# Shaping a minibinder against FliS

Our target is the flagellar protein FliS from Planctomycetaceae: MSFAQQAYRRSTQTQWTRIDLLLALYAATERTLLAGAAAVEQNDLDQASAKAVHARKQLLAILEGVEPGPDGGADNIRRLLTFCHHCVNVNTSASWNDAARIIRTLKSAFEGVQDEARQLEAAGEIPSLDVTSRRAVVA

We start from this minibinder: MSKKEIIKFFGLRIPDSEDKSKKEEFVELLEEMLENDDFFSEKEIEIIKEYIKILKKRIKKMS

This is the structural model for those sequences.
């Protein structure tokens, strides 16, 4: 019957992908880290503390998404993210900028493969970001 | 690192904890980011809002 077809059609209209979301997360994290560096440089300790709370949450959330893998690539990324978290805790202008540079490097790697990642998701080789729970037809 | 290796390590690792409380914390973080970051483009805002919606549906299905 057409009800299930109509629900399926509505769920397939999204245009954004996993890599689009990941780039947004890394961009936000980079901006938070740069703002923290600027706050420390200006000796604005209240703002540095506020940015540290945000940065730690962002870094830990991203880190939780990077699971250990059978090859060494995921472990290296986890070490870099853990180092960024440490840099925020060291709380110097230089340490904040070191963290920002690392995040920028990771973001640039995603930017370099954005088109291919979108194509792989469109082809079904990467799971769609638009993963909806399947509604029971009757419940 | 090849393009496919980069895509496998970055594109497949979107934060989506199997722990309900951690998933809820990530939703709160995303909402906080939208409120406190004036530099997101309209497209970035749409992407983040869509993922928040997706996560809330998944949370609702977790007991």
């Amino acid at each position: 019957m057409s009800f299930a077809q109509q629900a399926y059609r509505r769920s397939t209209q999204t245009q954004w992908t996993r890599i689009d979301l990941l780039l947004a997360l890394y961009a936000a994290t980079e901006r938070t880290l740069l703002a923290g560096a600027a706050a420390v440089e200006q000796n604005d300790l209240d703002q540095a503390s506020a940015k540290a709370v945000h940065a730690r949450k962002q870094l830990l959330a991203i880190l939780e998404g990077v699971e250990p893998g059978p090859d060494g690539g995921a472990d290296n990324i986890r070490r870099l993210l853990t180092f960024c978290h440490h840099c925020v805790n060291v709380n110097t202008s230089a340490s904040w900028n070191d963290a920002a540079r690392i995040i920028r490097t990771l973001k640039s790697a995603f930017e370099g493969v954005q088109d291919e990642a979108r194509q792989l998701e469109a082809a079904g080789e990467i799971p769609s970001l638009d993963v909806t729970s399947r509604r029971a037809v009757v419940a | 690192m090849s393009k496919k290796e980069i895509i496998k390590f970055f594109g497949l690792r979107i934060p989506d904890s199997e722990d309900k409380s951690k998933k809820e914390e990530f939703v709160e973080l995303l909402e906080e980011m939208l409120e406190n970051d004036d530099f997101f483009s309209e497209k970035e805002i749409e992407i983040i809002k869509e993922y928040i919606k997706i996560l809330k549906k998944r949370i609702k299905k977790m007991s």

The structures and binding effects here, however plausible, are computed predictions rather than measurements.

## The three helices and their loops

Round 1 makes three substitutions in the binder: I7L, F9Y and N36Q. On the target, V113, E116, A117 and L120 meet the old isoleucine, D71, G73 and A74 meet the phenylalanine, and H54 grazes the asparagine. With these changes, affinity will probably decrease. No reliable bound structure emerges, so we cannot assign blame, and the start remains the running best.

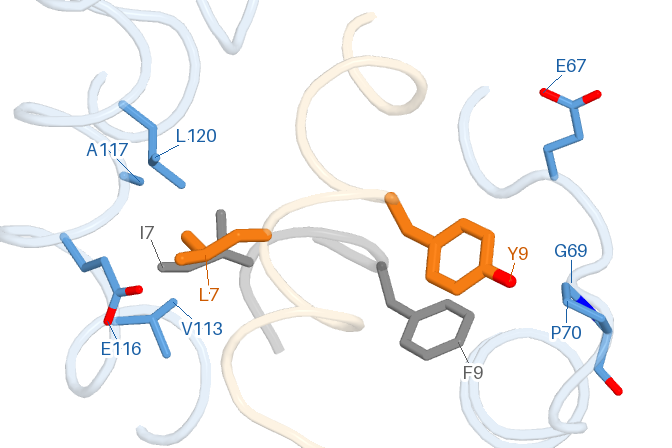
I7L and F9Y near target E67, V113, E116 and L120, with old side chains gray, new ones orange and target residues blue. These views use one predicted model apiece and draw its polar contacts as dashes; a bond that most other predictions lack is treated as absent in the text.

Round 2 tries G11V, E32L, M33F and I47N. Binder E32 forms a salt bridge with target K57, and binder I47 rests on target W16, D20 and L21. The glycine only brushes target I126, and the methionine target L25, A28 and Q58. If we apply all four, binding is predicted to fall sharply. The variant has no dependable placement, plausibly because it gives up both a charge pair and a hydrophobic contact.

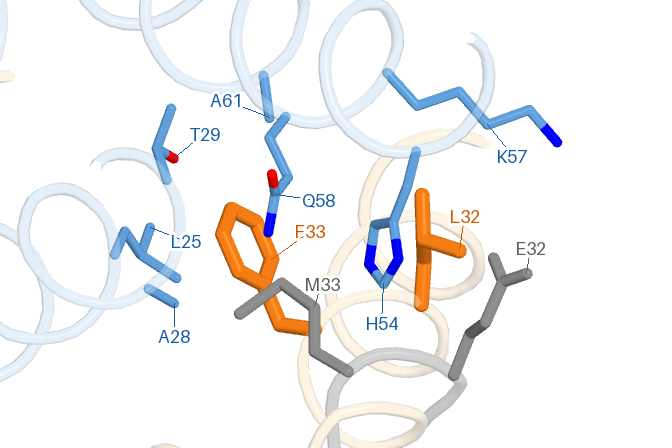
M33F and E32L near target L25, A28, K57 and Q58.

Round 3 combines I7V, R13L, F39L and I48K. In that order, the old residues touch the target around V113, at G65 and E67, at R31 and at A24. The predicted outcome is a loss of affinity. The bound arrangement is uncertain, though trimming hydrophobic side chains or burying a lysine could be costly.

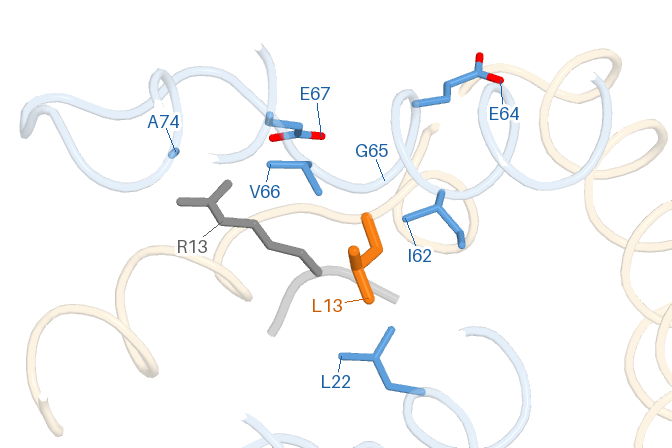
R13L, laid onto the earlier pose, near target G65, V66 and E67.

Round 4 is G11E alone, replacing the glycine that grazes target I126. The modelled interaction gains strength over the running best. The glutamate finds no steady partner, but binder F9, F10 and R58 gain contacts with target F110, A117 and T132, respectively. The benefit may be indirect, since glutamate suits a helix better than flexible glycine does. We carry G11E forward.

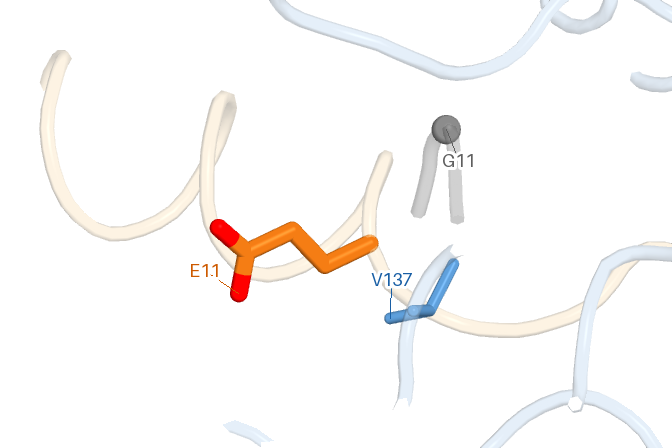
G11E near target V137, with the old binder laid onto the new pose.

## The ends of the binder

Round 5 tests R58K. This arginine in helix 3 hydrogen-bonds to the backbone of target L129, D130 and V131 and leans on T132. In sum, we get a predicted setback. Lysine only skims those residues, probably because it cannot match arginine's broad array of hydrogen-bond donors. Target R31 also trades its salt bridge from binder D37 to E44. We keep the arginine.

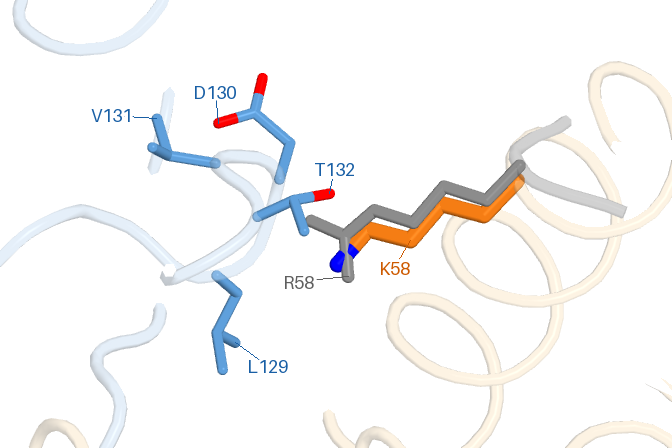
R58K beside target L129, D130, V131 and T132.

Round 6 brings M1L, at a methionine with no lasting target contact. With this substitution, affinity is expected to decrease. Yet the leucine reaches target V113, and binder F40 picks up target R31. The contacts don't explain the loss, and methionine stays.

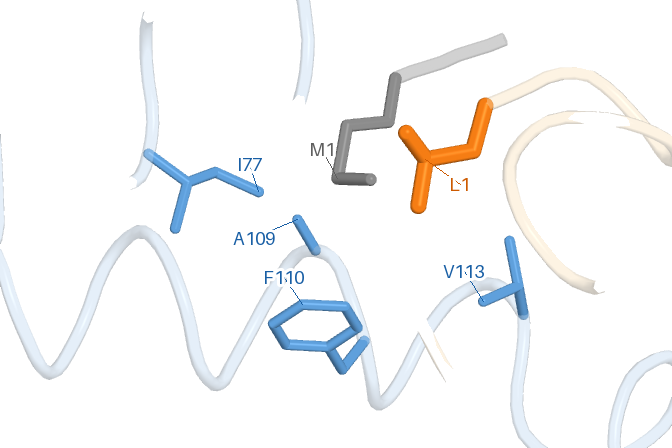
M1L near target I77, A109, F110 and V113.

## The connecting loops

Round 7 makes L12S, where the leucine lightly touches target G65, V66, E67 and A74. If we apply it, predicted binding drops steeply, and we set it aside. No trustworthy complex appears. Such faint contacts hardly account for that, so perhaps the leucine supports the loop's shape in this particular sequence.

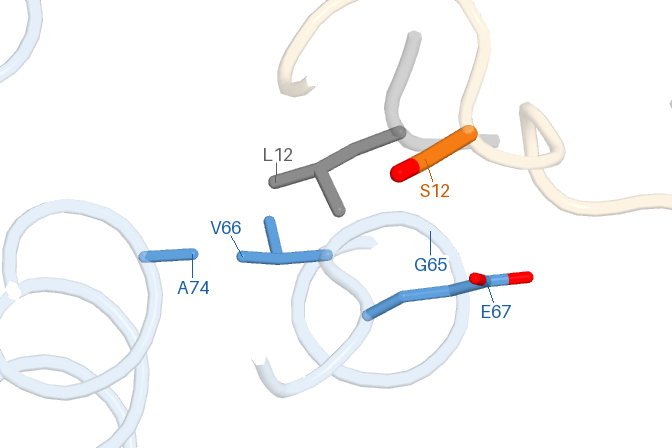
L12S beside target G65, V66, E67 and A74.

Round 8 tries F39E, at a phenylalanine lying against target R31. The prediction is a gain of affinity. Glutamate lies against the same arginine, while binder R58 loses its hydrogen bond to target V131. A negative side chain plausibly suits this positive neighbour, although no salt bridge between them is modelled. F39E joins the running best.

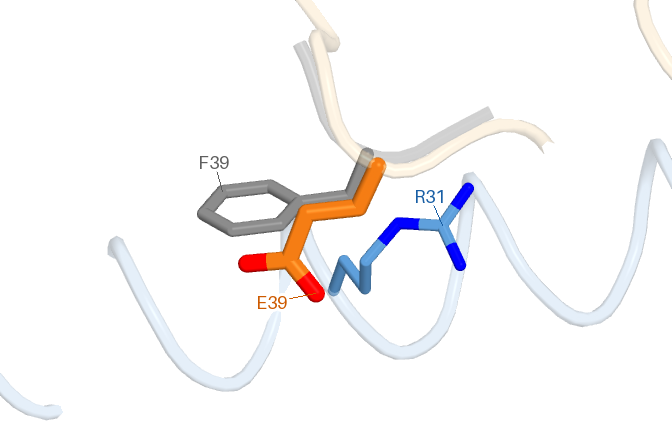
F39E beside target R31.

## Helix 1 and the flank of helix 3

Round 9 is I6L, where the isoleucine sits against target V113, A117 and L120. The computed interaction roughly keeps the strength of the running best. Of those partners, leucine retains only V113. Binder I47 gains target L129, while binder K8 loses a salt bridge to target D71. The changes may cancel out, and we don't adopt this variant.

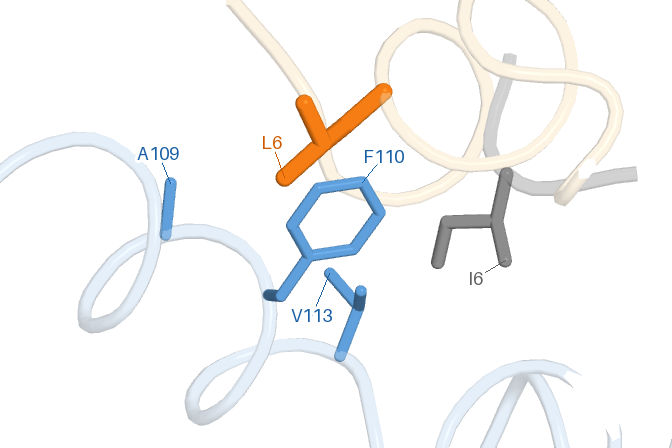
I6L near target A109, F110 and V113, with the old binder laid onto the new pose.

Round 10 combines I6L with E11Q, N36L and Y51V. The isoleucine has the partners we just saw, the glutamate now touches target P127, the asparagine grazes target H54, and the tyrosine covers target L21 and L129. Taken together, this is a predicted improvement, and we keep all four.

The binder shifts its seat. Its L6 meets target A109, F110 and V113, its Q11 meets target I126, its L36 settles on target H54, and its V51 holds target L21. The new position may fit the hydrophobic surfaces better, but no single substitution earns the credit.

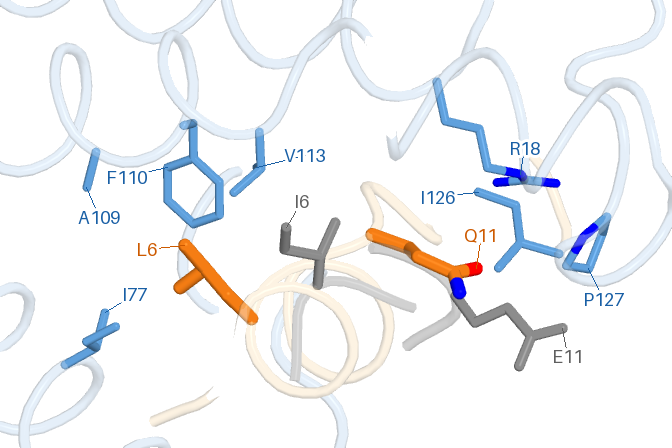
I6L and E11Q near target A109, F110, V113, I126 and P127, with the old binder laid onto the new pose.

Round 11 makes F10V, P15L and E50F. The phenylalanine contacts target V66, A74, I77 and F110, the proline contacts target L129, and the glutamate has no regular partner. With these substitutions, affinity is expected to increase.

Binder V10 now faces target I19, F110 and A117, binder L15 reaches target R18 and L21, and binder F50 lies on target W16 and D130. The backbone of binder Q11 also bonds to target R18. Covering the tryptophan and repacking around the loop could both help, and all three go forward.

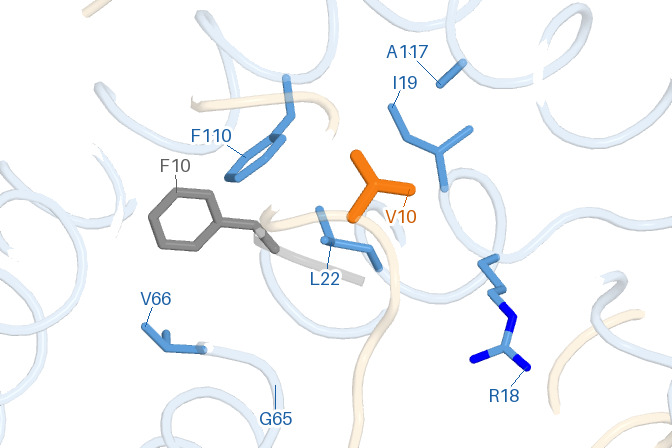
F10V among target I19, L22, V66, F110 and A117.

Round 12 reverses a charge with K43E, where the lysine leans on target W16. If we apply it, predicted binding stays about flat. Glutamate leans on the same ring, suggesting that charge matters little here. We keep the lysine.

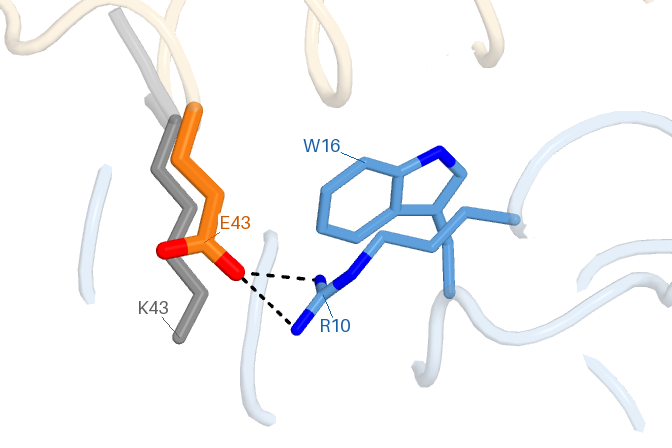
K43E near target R10 and W16.

Round 13 tests F9L, at a ring nestled against target V66, I77 and F110. The predicted outcome is essentially no change in affinity. Leucine keeps those partners and adds target A74, so a sizeable hydrophobic side chain seems sufficient, aromatic or not. The running best retains phenylalanine.

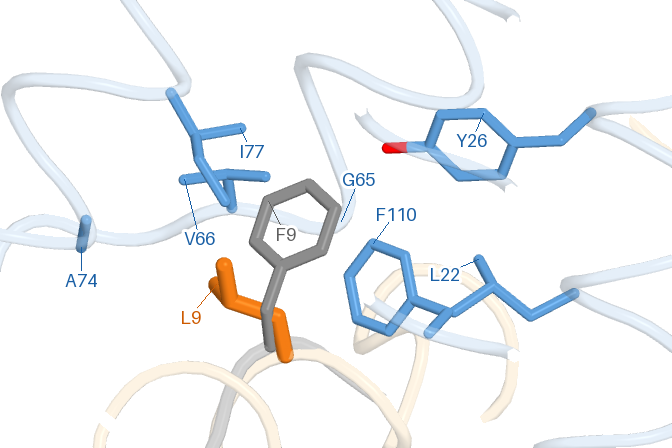
F9L among target V66, A74, I77 and F110.

## Around the target's R18

Round 14 brings V10I, L12S, R13M and F40A. On the target, the valine touches I19, F110 and A117, the leucine now touches L21 and L22, the arginine E67, and the phenylalanine A28. The modelled interaction gains strength over the running best, and we adopt the set.

The loop residues exchange roles. Binder M13 takes over target L21 and L22 and also touches R18, while binder S12 meets target E67 and hydrogen-bonds to the backbone of G65. Binder I10 bonds through its backbone to target R18. Binder A40 only brushes target R31, which gains a salt bridge from binder E44.

Remember that L12S alone was a large predicted loss in an earlier design. Serine may work here because methionine supplies the hydrophobic contact next door, though this round cannot separate their effects.

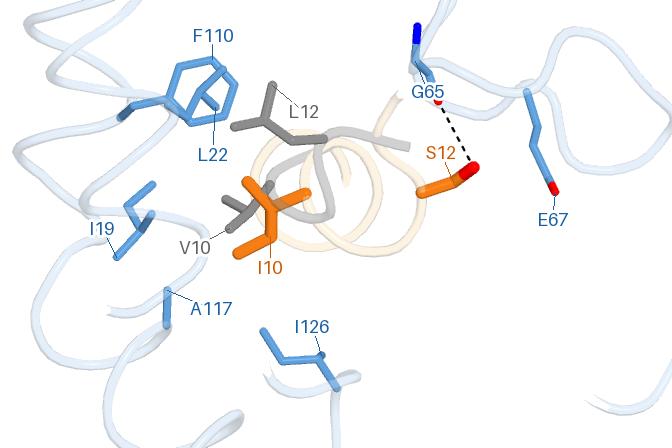
V10I and L12S near target I19, G65, E67, F110 and I126.

Round 15 tries Q11Y, where the glutamine rests on target I126. The verdict is a predicted setback. Tyrosine keeps that contact and hydrogen-bonds to the backbone of target E125, but binder I10 loses its bond to target R18 and its contact with I126. The bulky ring may unseat its neighbour, so glutamine stays.

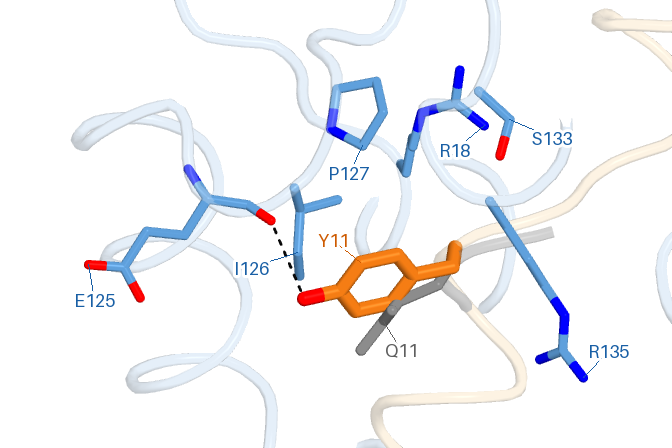
Q11Y near target R18, E125, I126 and P127.

## The charged edges and helix 2

Round 16 makes K3G, D16N, M33K and E44M. Binder K3, D16 and E44 form salt bridges with target E116, R18 and R31, respectively, and binder M33 lies on target L25. With these changes, affinity is expected to decrease greatly, and we keep none. The variant finds no convincing place on the target. Removing those charge pairs while putting lysine against a leucine is a likely cause.

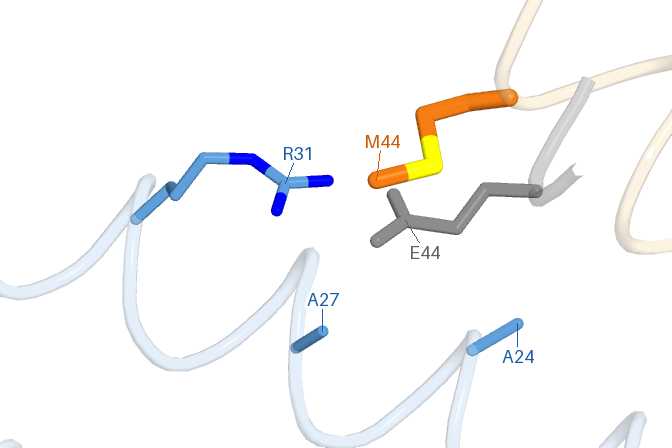
E44M, laid onto the earlier pose, near target A24, A27 and R31.

Round 17 combines K8R, Q11T, L29P and E32D. The lysine grazes target G73, the glutamine touches target I126, the leucine lies along target K57 and Q58, and the glutamate pairs with that same K57. If we apply the set, predicted binding goes far down, so the running best stands.

Binder P29 and D32 preserve the old contacts, T11 adds a backbone bond to target R18, and the new arginine has no stable partner. Elsewhere, binder E5 and E25 approach the like charges of target D71 and E64. Proline may distort helix 2, and repulsion may add to the cost, but neither is isolated.

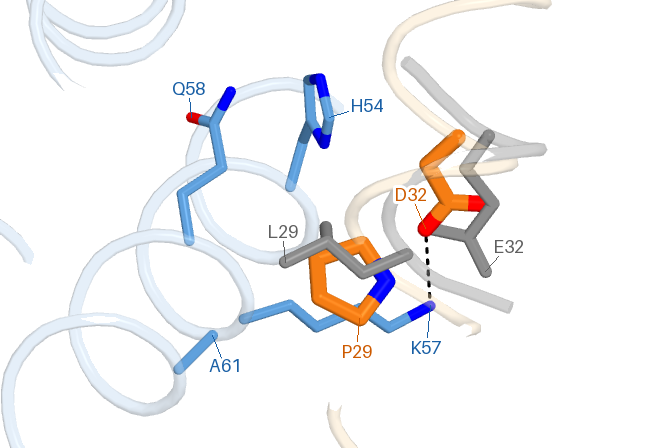
L29P and E32D beside target H54, K57, Q58 and A61.

Round 18 is K8H, at the lysine that just reaches target G73. The prediction is about the same affinity. Histidine rests on target A74, and binder E5 gains a hydrogen bond to target N76. These peripheral contacts apparently add little, and we stay with lysine.

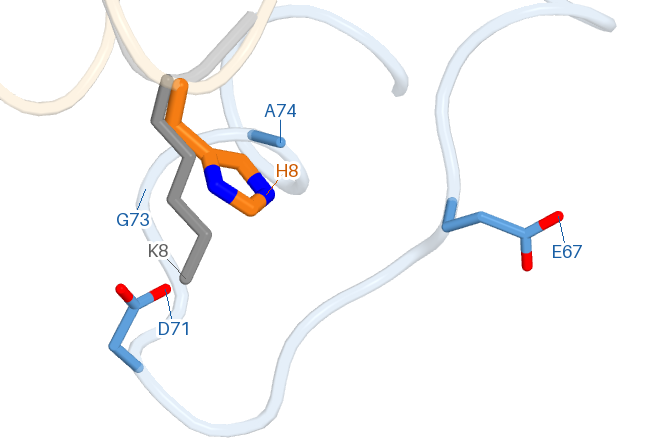
K8H near target E67, D71, G73 and A74.

Round 19 tries K8L, F9L, E32R and R58I. The lysine skims target G73, and the phenylalanine sits among target L22, I62, V66, A74, I77, L81 and F110. The glutamate pairs with target K57, and the arginine bonds to the backbone of target L129. The computed interaction loses a great deal of strength against the running best.

We have no reliable structure to inspect. F9L alone was neutral in an earlier design, so suspicion falls more on placing arginine opposite target K57 and on losing the backbone bond.

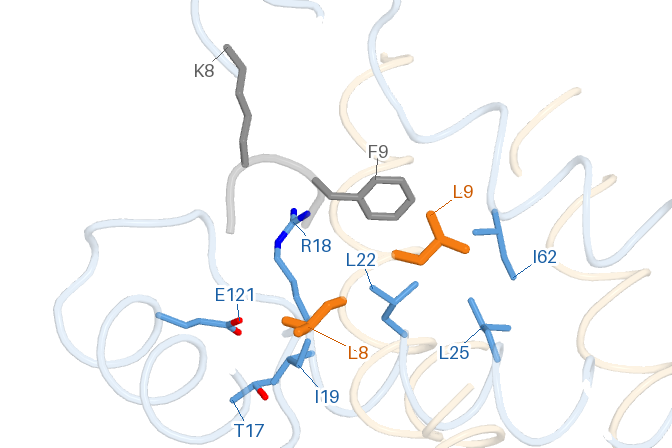
F9L and K8L, laid onto the earlier pose, near target R18, I19, L22 and I62.

## What FliS wants from a binder

The overall best is the design from round 14, predicted to bind far better than the start: MSKKELIKFIQSMILDSEDKSKKEEFVELLEEMLELDDEASEKEIEIIKFVIKILKKRIKKMS

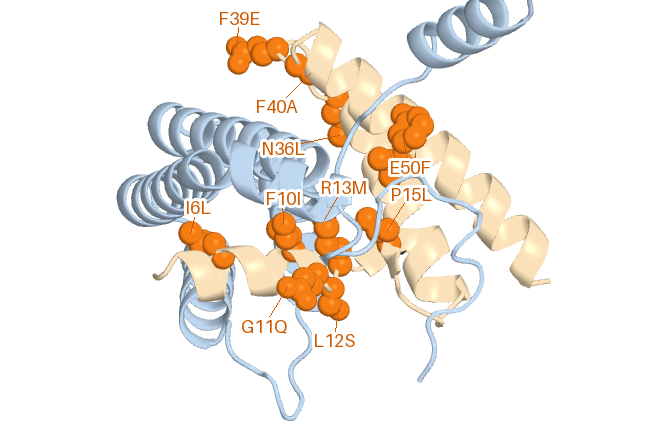
The whole final complex, with the target pale blue, the binder pale orange and side chains that differ from the start as orange spheres.

The predictions favor a hydrophobic face on helix 1, with binder L6, I7, F9 and I10 covering the target around I77, F110 and V113. Leucine and isoleucine serve about equally at position 6, as do leucine and phenylalanine at 9. Binder M13, F26, M33 and V51 extend the nonpolar cover over target L21, L22 and L25, while binder I47 and F50 lie against target W16.

Around that core, they favor complementary polar groups: acids at binder 16 for target R18, at 32 for target K57, and at 37, 39 and 44 for target R31, with lysine at 3 for target E116 and arginine at 58 for the target's backbone at L129. Of these, only positions 39 and 58 are tested alone. Binder positions 8 and 43 each tolerate the one replacement tried by itself.

The predictions argue against glycine or tyrosine at binder 11, leucine at 1 and lysine at 58. Less directly, they discourage proline in helix 2, stripping salt bridges and putting polar side chains on the hydrophobic patches. Serine at 12 is favored only in the company of other changes, so judge that loop as a whole.